Shaping an antibody interface against a DUF7668 domain

The starting design was an antibody Fv set against a DUF7668 domain-containing protein from Myxococcota. Its heavy chain lay along a target helix and reached a strand near the C-terminus, while its light chain met that strand and a loop preceding the helix.

Target sequence: MDVKLMGQVRRLIEDLAAGRYAAIAADGRAGRLTEAELRTAVEQYGRTLVPMPSDGERLVAIHEQTSQPDAVTLDVPLWTREEGRSDLTLSVTAIKQGEAYTVEVDDLHVL

Starting design: VH: QVQLVQSGAELKKPGASVKLSCKASGYTFTGDVISWVKQATGQGLEWIGEIYFSSGETYYNEKFKGRATLTADKSTSTAYMELRSLRSEDSAVYFCARLIILSHYFIWGTGTTVTVSS VL: DIQMTQSPSSLSASVGDRVTITCKASDHLHRRLAWYQQKPGQAPRLLISGASRLQTGVPSRFSGSGTGKDYTLTISSLQPEDFATYYCQQLQGKSKTFGGGTKVEIK

Predicted complex (target, then binder):
């Protein structure tokens, strides 16, 4: 796993766990979702999101996109205080631009 | 289990307004998103718009923008839809529905019949 | 807005028949599609979410499939209680638009 990519994913999760939905929307990481959609998805779930534990990276699924060579999609299991590993899953598209990654939420969903 | 209880039938004249209510029964939930859907007699389902209880934000089908107004009262767990300048083609059953955002479907209310006639 | 084209608009079938209803979207839905059943005087009832996830309490003769822009609801062996109108709904876009419906009538 690219360390810079995982760092961006971890920062997105930390912002979700801290309830910083406005920041996520303002800097373009909300993707197809609005601040209200992000907020409500977390609120409807009704559990307390926590940061990904250090060993949680091995559970991240990465999928390459043949139609966009600089893009990958990730399925990221989320964690809550009440559950540990949760059924709540973050789907993300990451685009490499030079040495940096930009990440955008595709969806927040349960199985 | 959340139930959506809608207000009773309405009979209106052209040019009037109507305000429909949709109450979430069983508990107060700040993460609700309530959508409104029109179904004219013998016709399909037409999405009107939605309101987010936590923020009060609304989104409308462009066809209804300017005539429909969605509001919510968090303290009573009640969503409202006001439809102004009624015409005969507004005669329909109006459903509210809860958007289950994480699983992408609606839980439907019971519907309110609105009849617009001279 | 994402347009949903549902076909057929109506069909006649007998008990025991296999019924197939399709929805085509004007843009990719990424499987954010639901199927509902509606009987006269009632609210719609959820059958399928996520294109293929059967709702608890819905008989296994109902199934959903599809990806991209093309989605299908199948009733493997039609029962008397299945005569109803069926709707698809996309939940990918901001406007949560519906297909035009399919009325399944007794032959």

All structures and binding outcomes here were computed, and none was tested experimentally. Numbering runs sequentially along each chain, without an antibody scheme, and binder residues are marked heavy or light.

Heavy V33, Y52 and I101 rested on the target helix between A36 and Q44. Heavy L102 sat among target A41, Y45, L88 and L108 to V110, sharing a backbone hydrogen bond with V110. Light R32 formed a salt bridge with target D107, and light K94 another with target E37. This design was the first reference, the best so far against which changes were judged.

The first design made the change heavy Y52→F, and of the two, the variant was the better predicted binder. Both rings lay against target A36, E37 and T40, so the contacts did not explain the gain, although shedding a hydroxyl can make a ring easier to bury. This design became the reference.

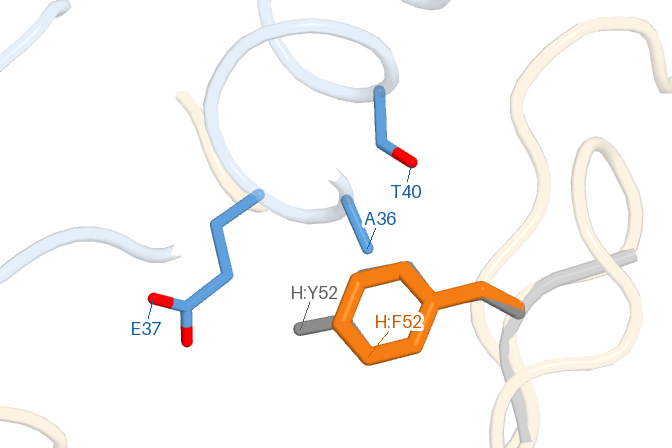
Heavy Y52→F beside target A36, E37 and T40, with the old side chain gray, the new one orange and target residues blue. The close-ups each come from a single predicted structure, whose polar contacts are dashed; only those that persist from model to model count as bonds in the text.

With heavy F52→Y, heavy S55→D and light Q92→F applied, predicted binding was greatly reduced. Each new residue kept its predecessor's contacts. Elsewhere, light K94 gained a salt bridge to target E37, but heavy I101 left that residue, and hydrogen bonds to target Q44 and D107 disappeared. No single change could be blamed, and none was kept.

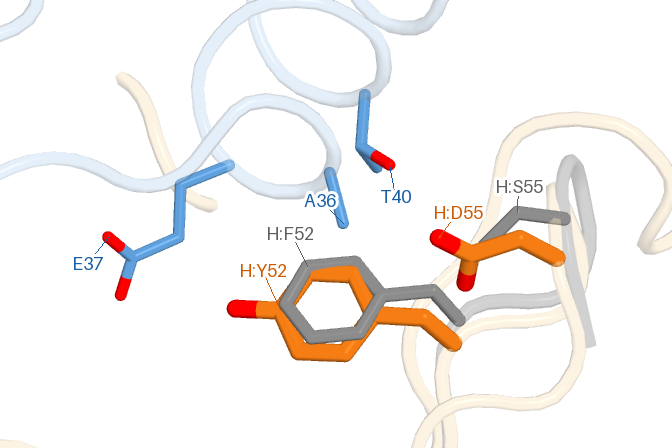
Heavy F52→Y and S55→D beside target A36, E37 and T40.

In the presence of heavy V33→F, modeled binding appeared sharply diminished. Valine had touched only target T40, whereas phenylalanine spread over A36, E37 and T40, and heavy F52 lost its hold on the latter two. The rings probably competed for one patch of helix. Valine stayed.

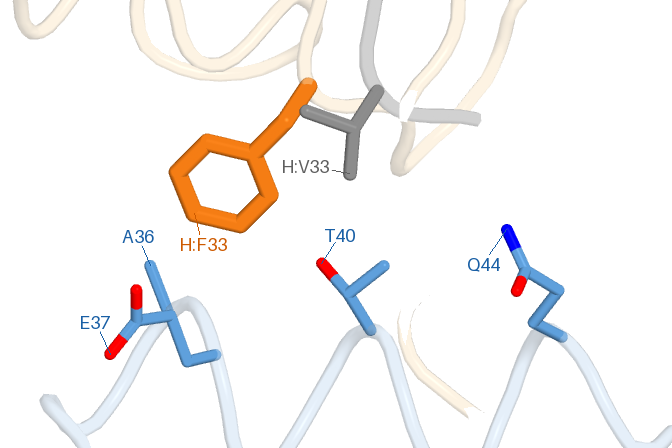
Heavy V33→F beside target A36, E37, T40 and Q44.

The light R32→Y design's computed affinity fell far below the reference's. Tyrosine still lay against target R32 and D107 and removed a close pairing of positive charges, but it could not form the salt bridge to D107. Heavy L102 also lost its packing and backbone bond with target V110. The salt bridge seemed to outweigh the repulsion, and arginine was retained.

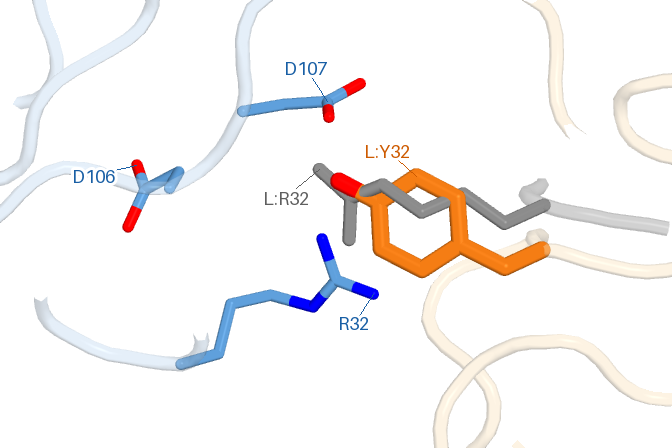
Light R32→Y beside target R32, D106 and D107.

Between the reference and the heavy G31→S design, neither was the better predicted binder. Glycine's backbone had hydrogen-bonded to target Q44; serine instead bonded to and leaned on target E43, while heavy I101 lost its packing against Q44. This looked like an even trade, and the reference stood.

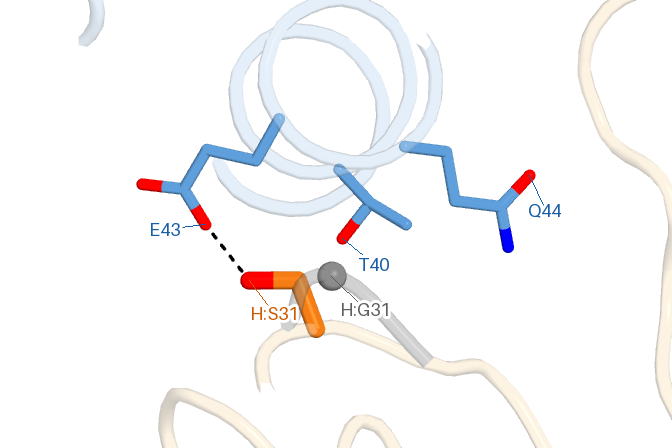
Heavy G31→S beside target T40, E43 and Q44.

With heavy F52→Y, S54→I and L99→I applied, binding was expected to be much weaker. In the reference, heavy F52 had covered the helix, heavy S54 had grazed it, and the heavy L99 backbone had bonded to target Q44. The variant could not be placed reliably, so its contacts offered no explanation. It was set aside.

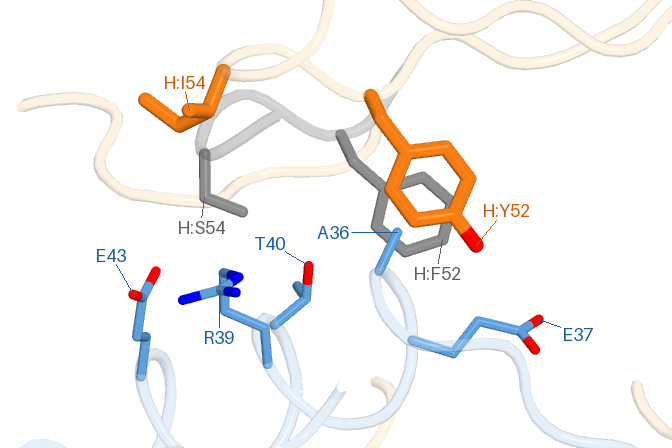
Heavy F52→Y and S54→I beside target A36, E37, R39, T40 and E43.

In the presence of heavy T30→V and L102→F, modeled binding appeared enhanced. Valine largely gave up threonine's contact with target E43. Phenylalanine left several of leucine's partners and settled against target Q44, Y45 and V110, preserving the backbone bond to V110. Light R53 gained a hydrogen bond to that residue's backbone, and light K94 a salt bridge to target E37. Aromatic packing against target Y45 may have helped, though neither change was tried alone. Both entered the reference.

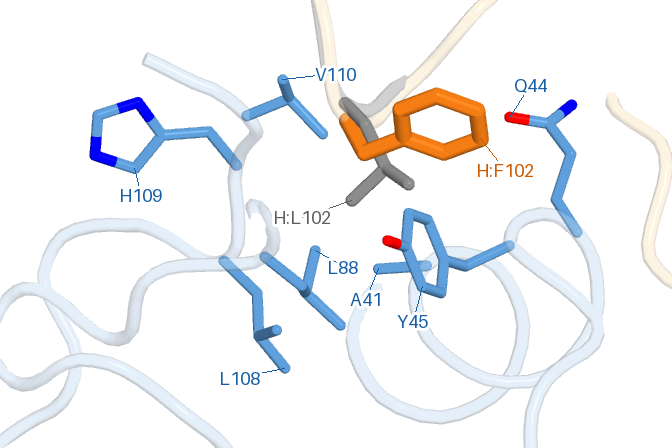
Heavy L102→F among target A41, Q44, Y45, L88, L108, H109 and V110.

The heavy V30→S design's computed affinity was on par with the reference's. Valine had only brushed target E43 and Q44, and serine made no lasting contact, suggesting that there was little to lose here. Valine remained.

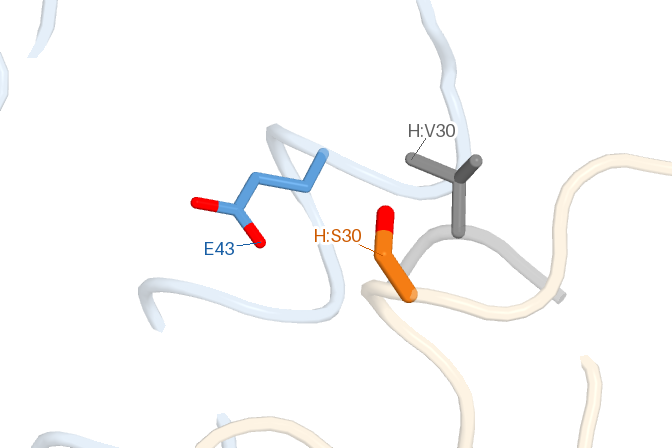
Heavy V30→S near target E43.

Between the reference and a design with heavy F52→H, I100→V and I101→L, the reference was by far the better predicted binder. Histidine stayed against target A36 and E37 but replaced packing on T40 with a hydrogen bond, while the two aliphatic changes preserved their contacts. A more polar ring or altered branching may have fitted the helix less well, but the effects could not be separated.

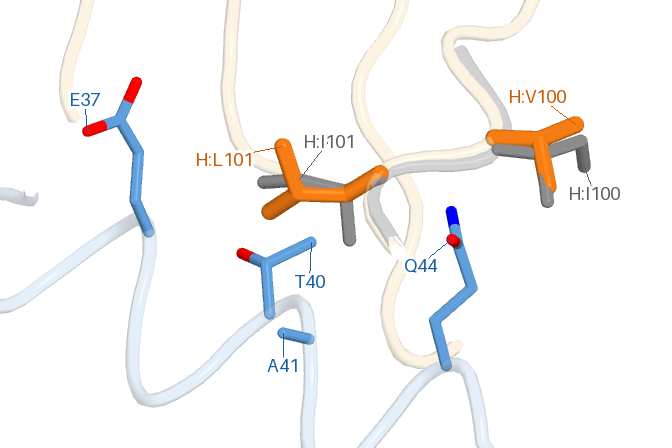
Heavy I101→L and I100→V beside target E37, T40, A41 and Q44.

With heavy S54→H, heavy S55→T and light L91→S applied, predicted binding was maintained. The heavy serines had merely skimmed the helix, and their replacements made no steady contact. New hydrogen bonds joined the light S91 backbone to target R32, and light R32 to the target D106 backbone, without evident net benefit. The reference was unchanged.

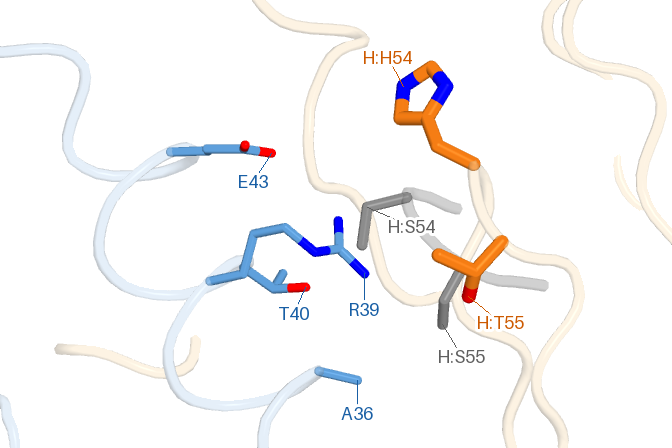
Heavy S54→H and S55→T near target A36, R39, T40 and E43.

In the presence of heavy V30→L, modeled binding appeared unaffected. Leucine, like valine, hardly reached target E43 and Q44, and it was not adopted. The similar showing of three side chains here suggested, without proving, that the earlier paired gain owed more to heavy F102.

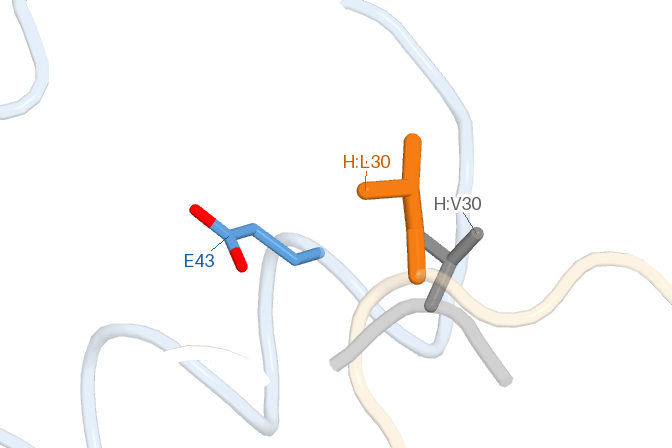
Heavy V30→L near target E43.

For heavy D32→S, F52→S and E57→I together, computed affinity declined steeply. Heavy D32 had hydrogen-bonded to target Q44, heavy F52 had covered target A36, E37 and T40, and heavy E57 had scarcely met the helix. Losing the ring and the aspartate was plausibly costly, but no dependable pose emerged to show it. The changes were dropped.

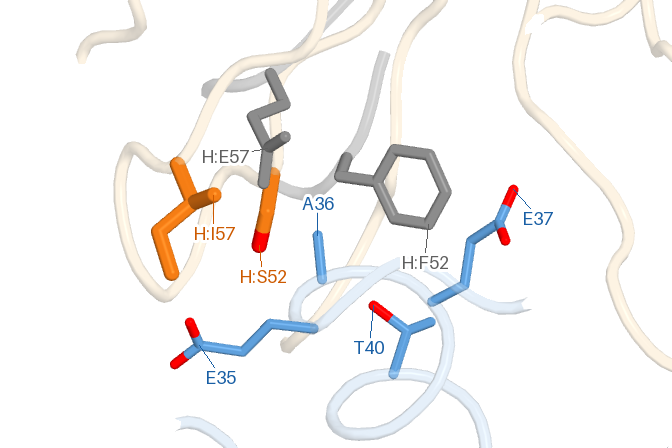
Heavy F52→S and E57→I beside target E35, A36, E37 and T40.

Of the reference and a design with heavy S54→G and light R32→Y, the reference was predicted to bind far better. The variant's placement was uncertain. Heavy S54 had been peripheral, whereas light R32 had paired with target D107, so suspicion fell on the tyrosine, which had already been costly alone.

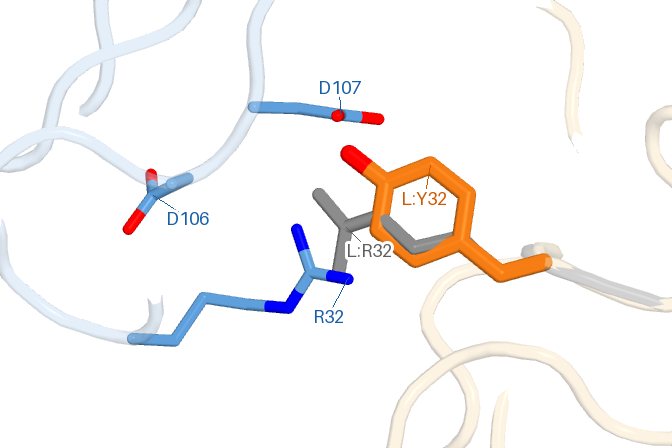
Light R32→Y, laid onto the earlier design's pose, beside target R32, D106 and D107.

With heavy V33→T and L99→K applied, expected binding was greatly reduced. Valine had rested on target T40, and leucine's backbone had bonded to target Q44. Adding polarity and charge at two hydrophobic positions may have disturbed the loops, though the model gave no trustworthy arrangement to check. Neither change was kept.

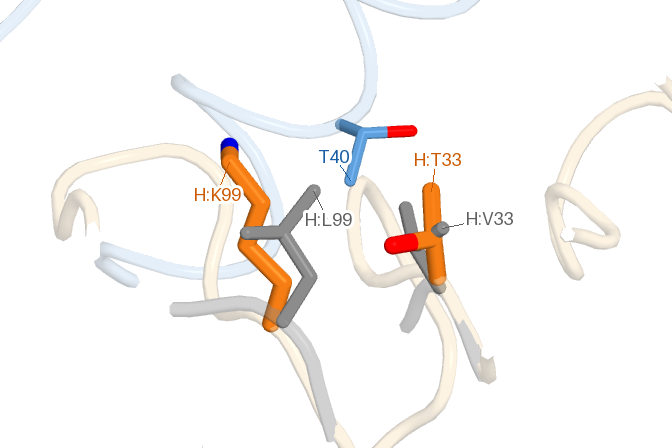
Heavy L99→K and V33→T, laid onto the earlier design's pose, near target T40.

In the presence of heavy F52→L, heavy F102→L and light R32→K, modeled binding appeared much diminished. Heavy L52 did not reach target T40, and heavy V33 lost it too. Heavy L102 recovered most of its former partners. Light K32 kept the salt bridge to target D107 but left target R32, and heavy H104 lost its hydrogen bond to D107. Preserving the charge was evidently not enough in this combination, and the reference stood.

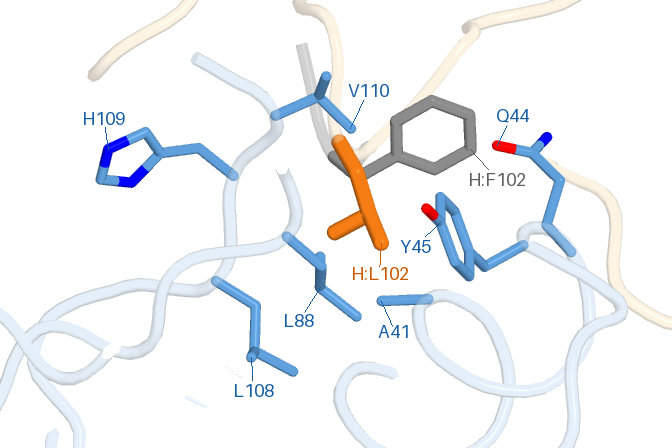
Heavy F102→L among target A41, Q44, Y45, L88, L108, H109 and V110.

For heavy G31→S with heavy F52→Y, computed affinity roughly matched the reference's. Serine again bonded to target E43, tyrosine covered the same patch as phenylalanine, and heavy E50 no longer sat close to the like charge of target E37. Tyrosine was thus tolerated here, suggesting that phenylalanine's advantage depended on context or was offset. The pair was not adopted.

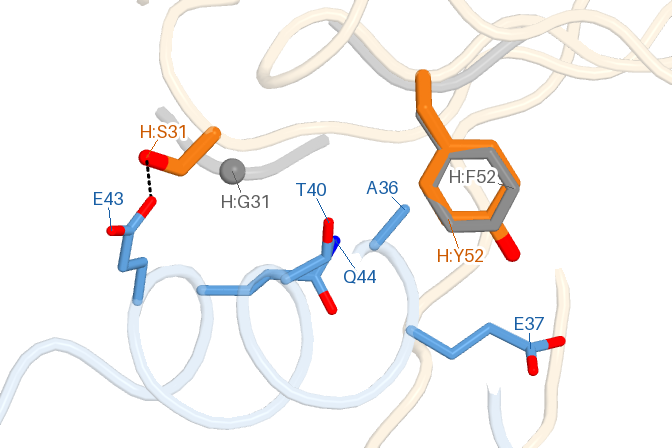
Heavy F52→Y and G31→S beside target A36, E37, T40, E43 and Q44.

Between the reference and a design with heavy G31→S, light L91→F and light Q92→E, the variant was the better predicted binder. Serine engaged target E43, and the light F91 backbone bonded to target R32. Light E92 kept glutamine's backbone bond to that arginine and added a salt bridge, while light R32 gained a bond to the target D106 backbone. An acid plausibly suited a spot where two arginines met, and the serine had brought no gain earlier, but neither light change was isolated. All three were carried forward.

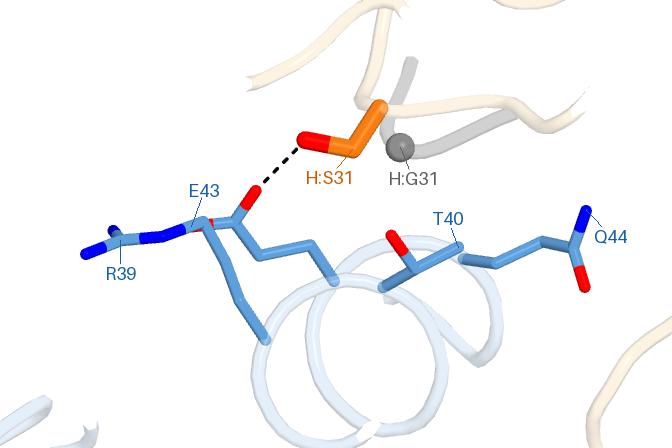
Heavy G31→S beside target R39, T40, E43 and Q44.

That design was the best overall and was predicted to bind far better than the start, with a confidently modeled interface. It carried heavy T30→V, G31→S, Y52→F and L102→F, and light L91→F and Q92→E.

Final design: VH: QVQLVQSGAELKKPGASVKLSCKASGYTFVSDVISWVKQATGQGLEWIGEIFFSSGETYYNEKFKGRATLTADKSTSTAYMELRSLRSEDSAVYFCARLIIFSHYFIWGTGTTVTVSS VL: DIQMTQSPSSLSASVGDRVTITCKASDHLHRRLAWYQQKPGQAPRLLISGASRLQTGVPSRFSGSGTGKDYTLTISSLQPEDFATYYCQQFEGKSKTFGGGTKVEIK

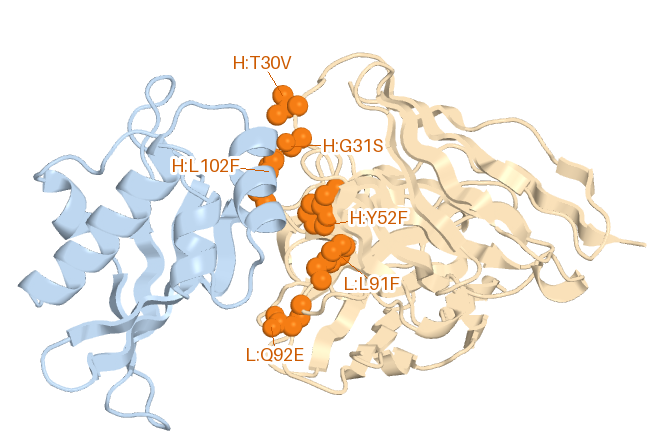
The whole final complex, with the target pale blue, the binder pale orange and side chains that differ from the start as orange spheres.

Along the target helix, the predictions favored close hydrophobic cover: phenylalanine at heavy 52, with tyrosine sometimes tolerated, beside a compact valine at heavy 33 and isoleucine at heavy 101. Heavy D32 and the backbones of heavy L99 and I101 supplied hydrogen bonds to target Q44. The best designs placed phenylalanine at heavy 102 against target Y45, its backbone bonded to target V110. On the light chain, the predictions favored complementary charges, with arginine at 32 facing target D107, lysine at 94 facing target E37, and probably glutamate at 92 facing target R32.

Heavy 30 tolerated varied side chains, as heavy 54 and 55 did in one combination. The clearest things to avoid were a bulky ring at heavy 33 and tyrosine in place of light R32. Designs that put histidine, serine or leucine at heavy 52, or replaced heavy L99, were also strongly disfavored, although those changes were only ever tried alongside others.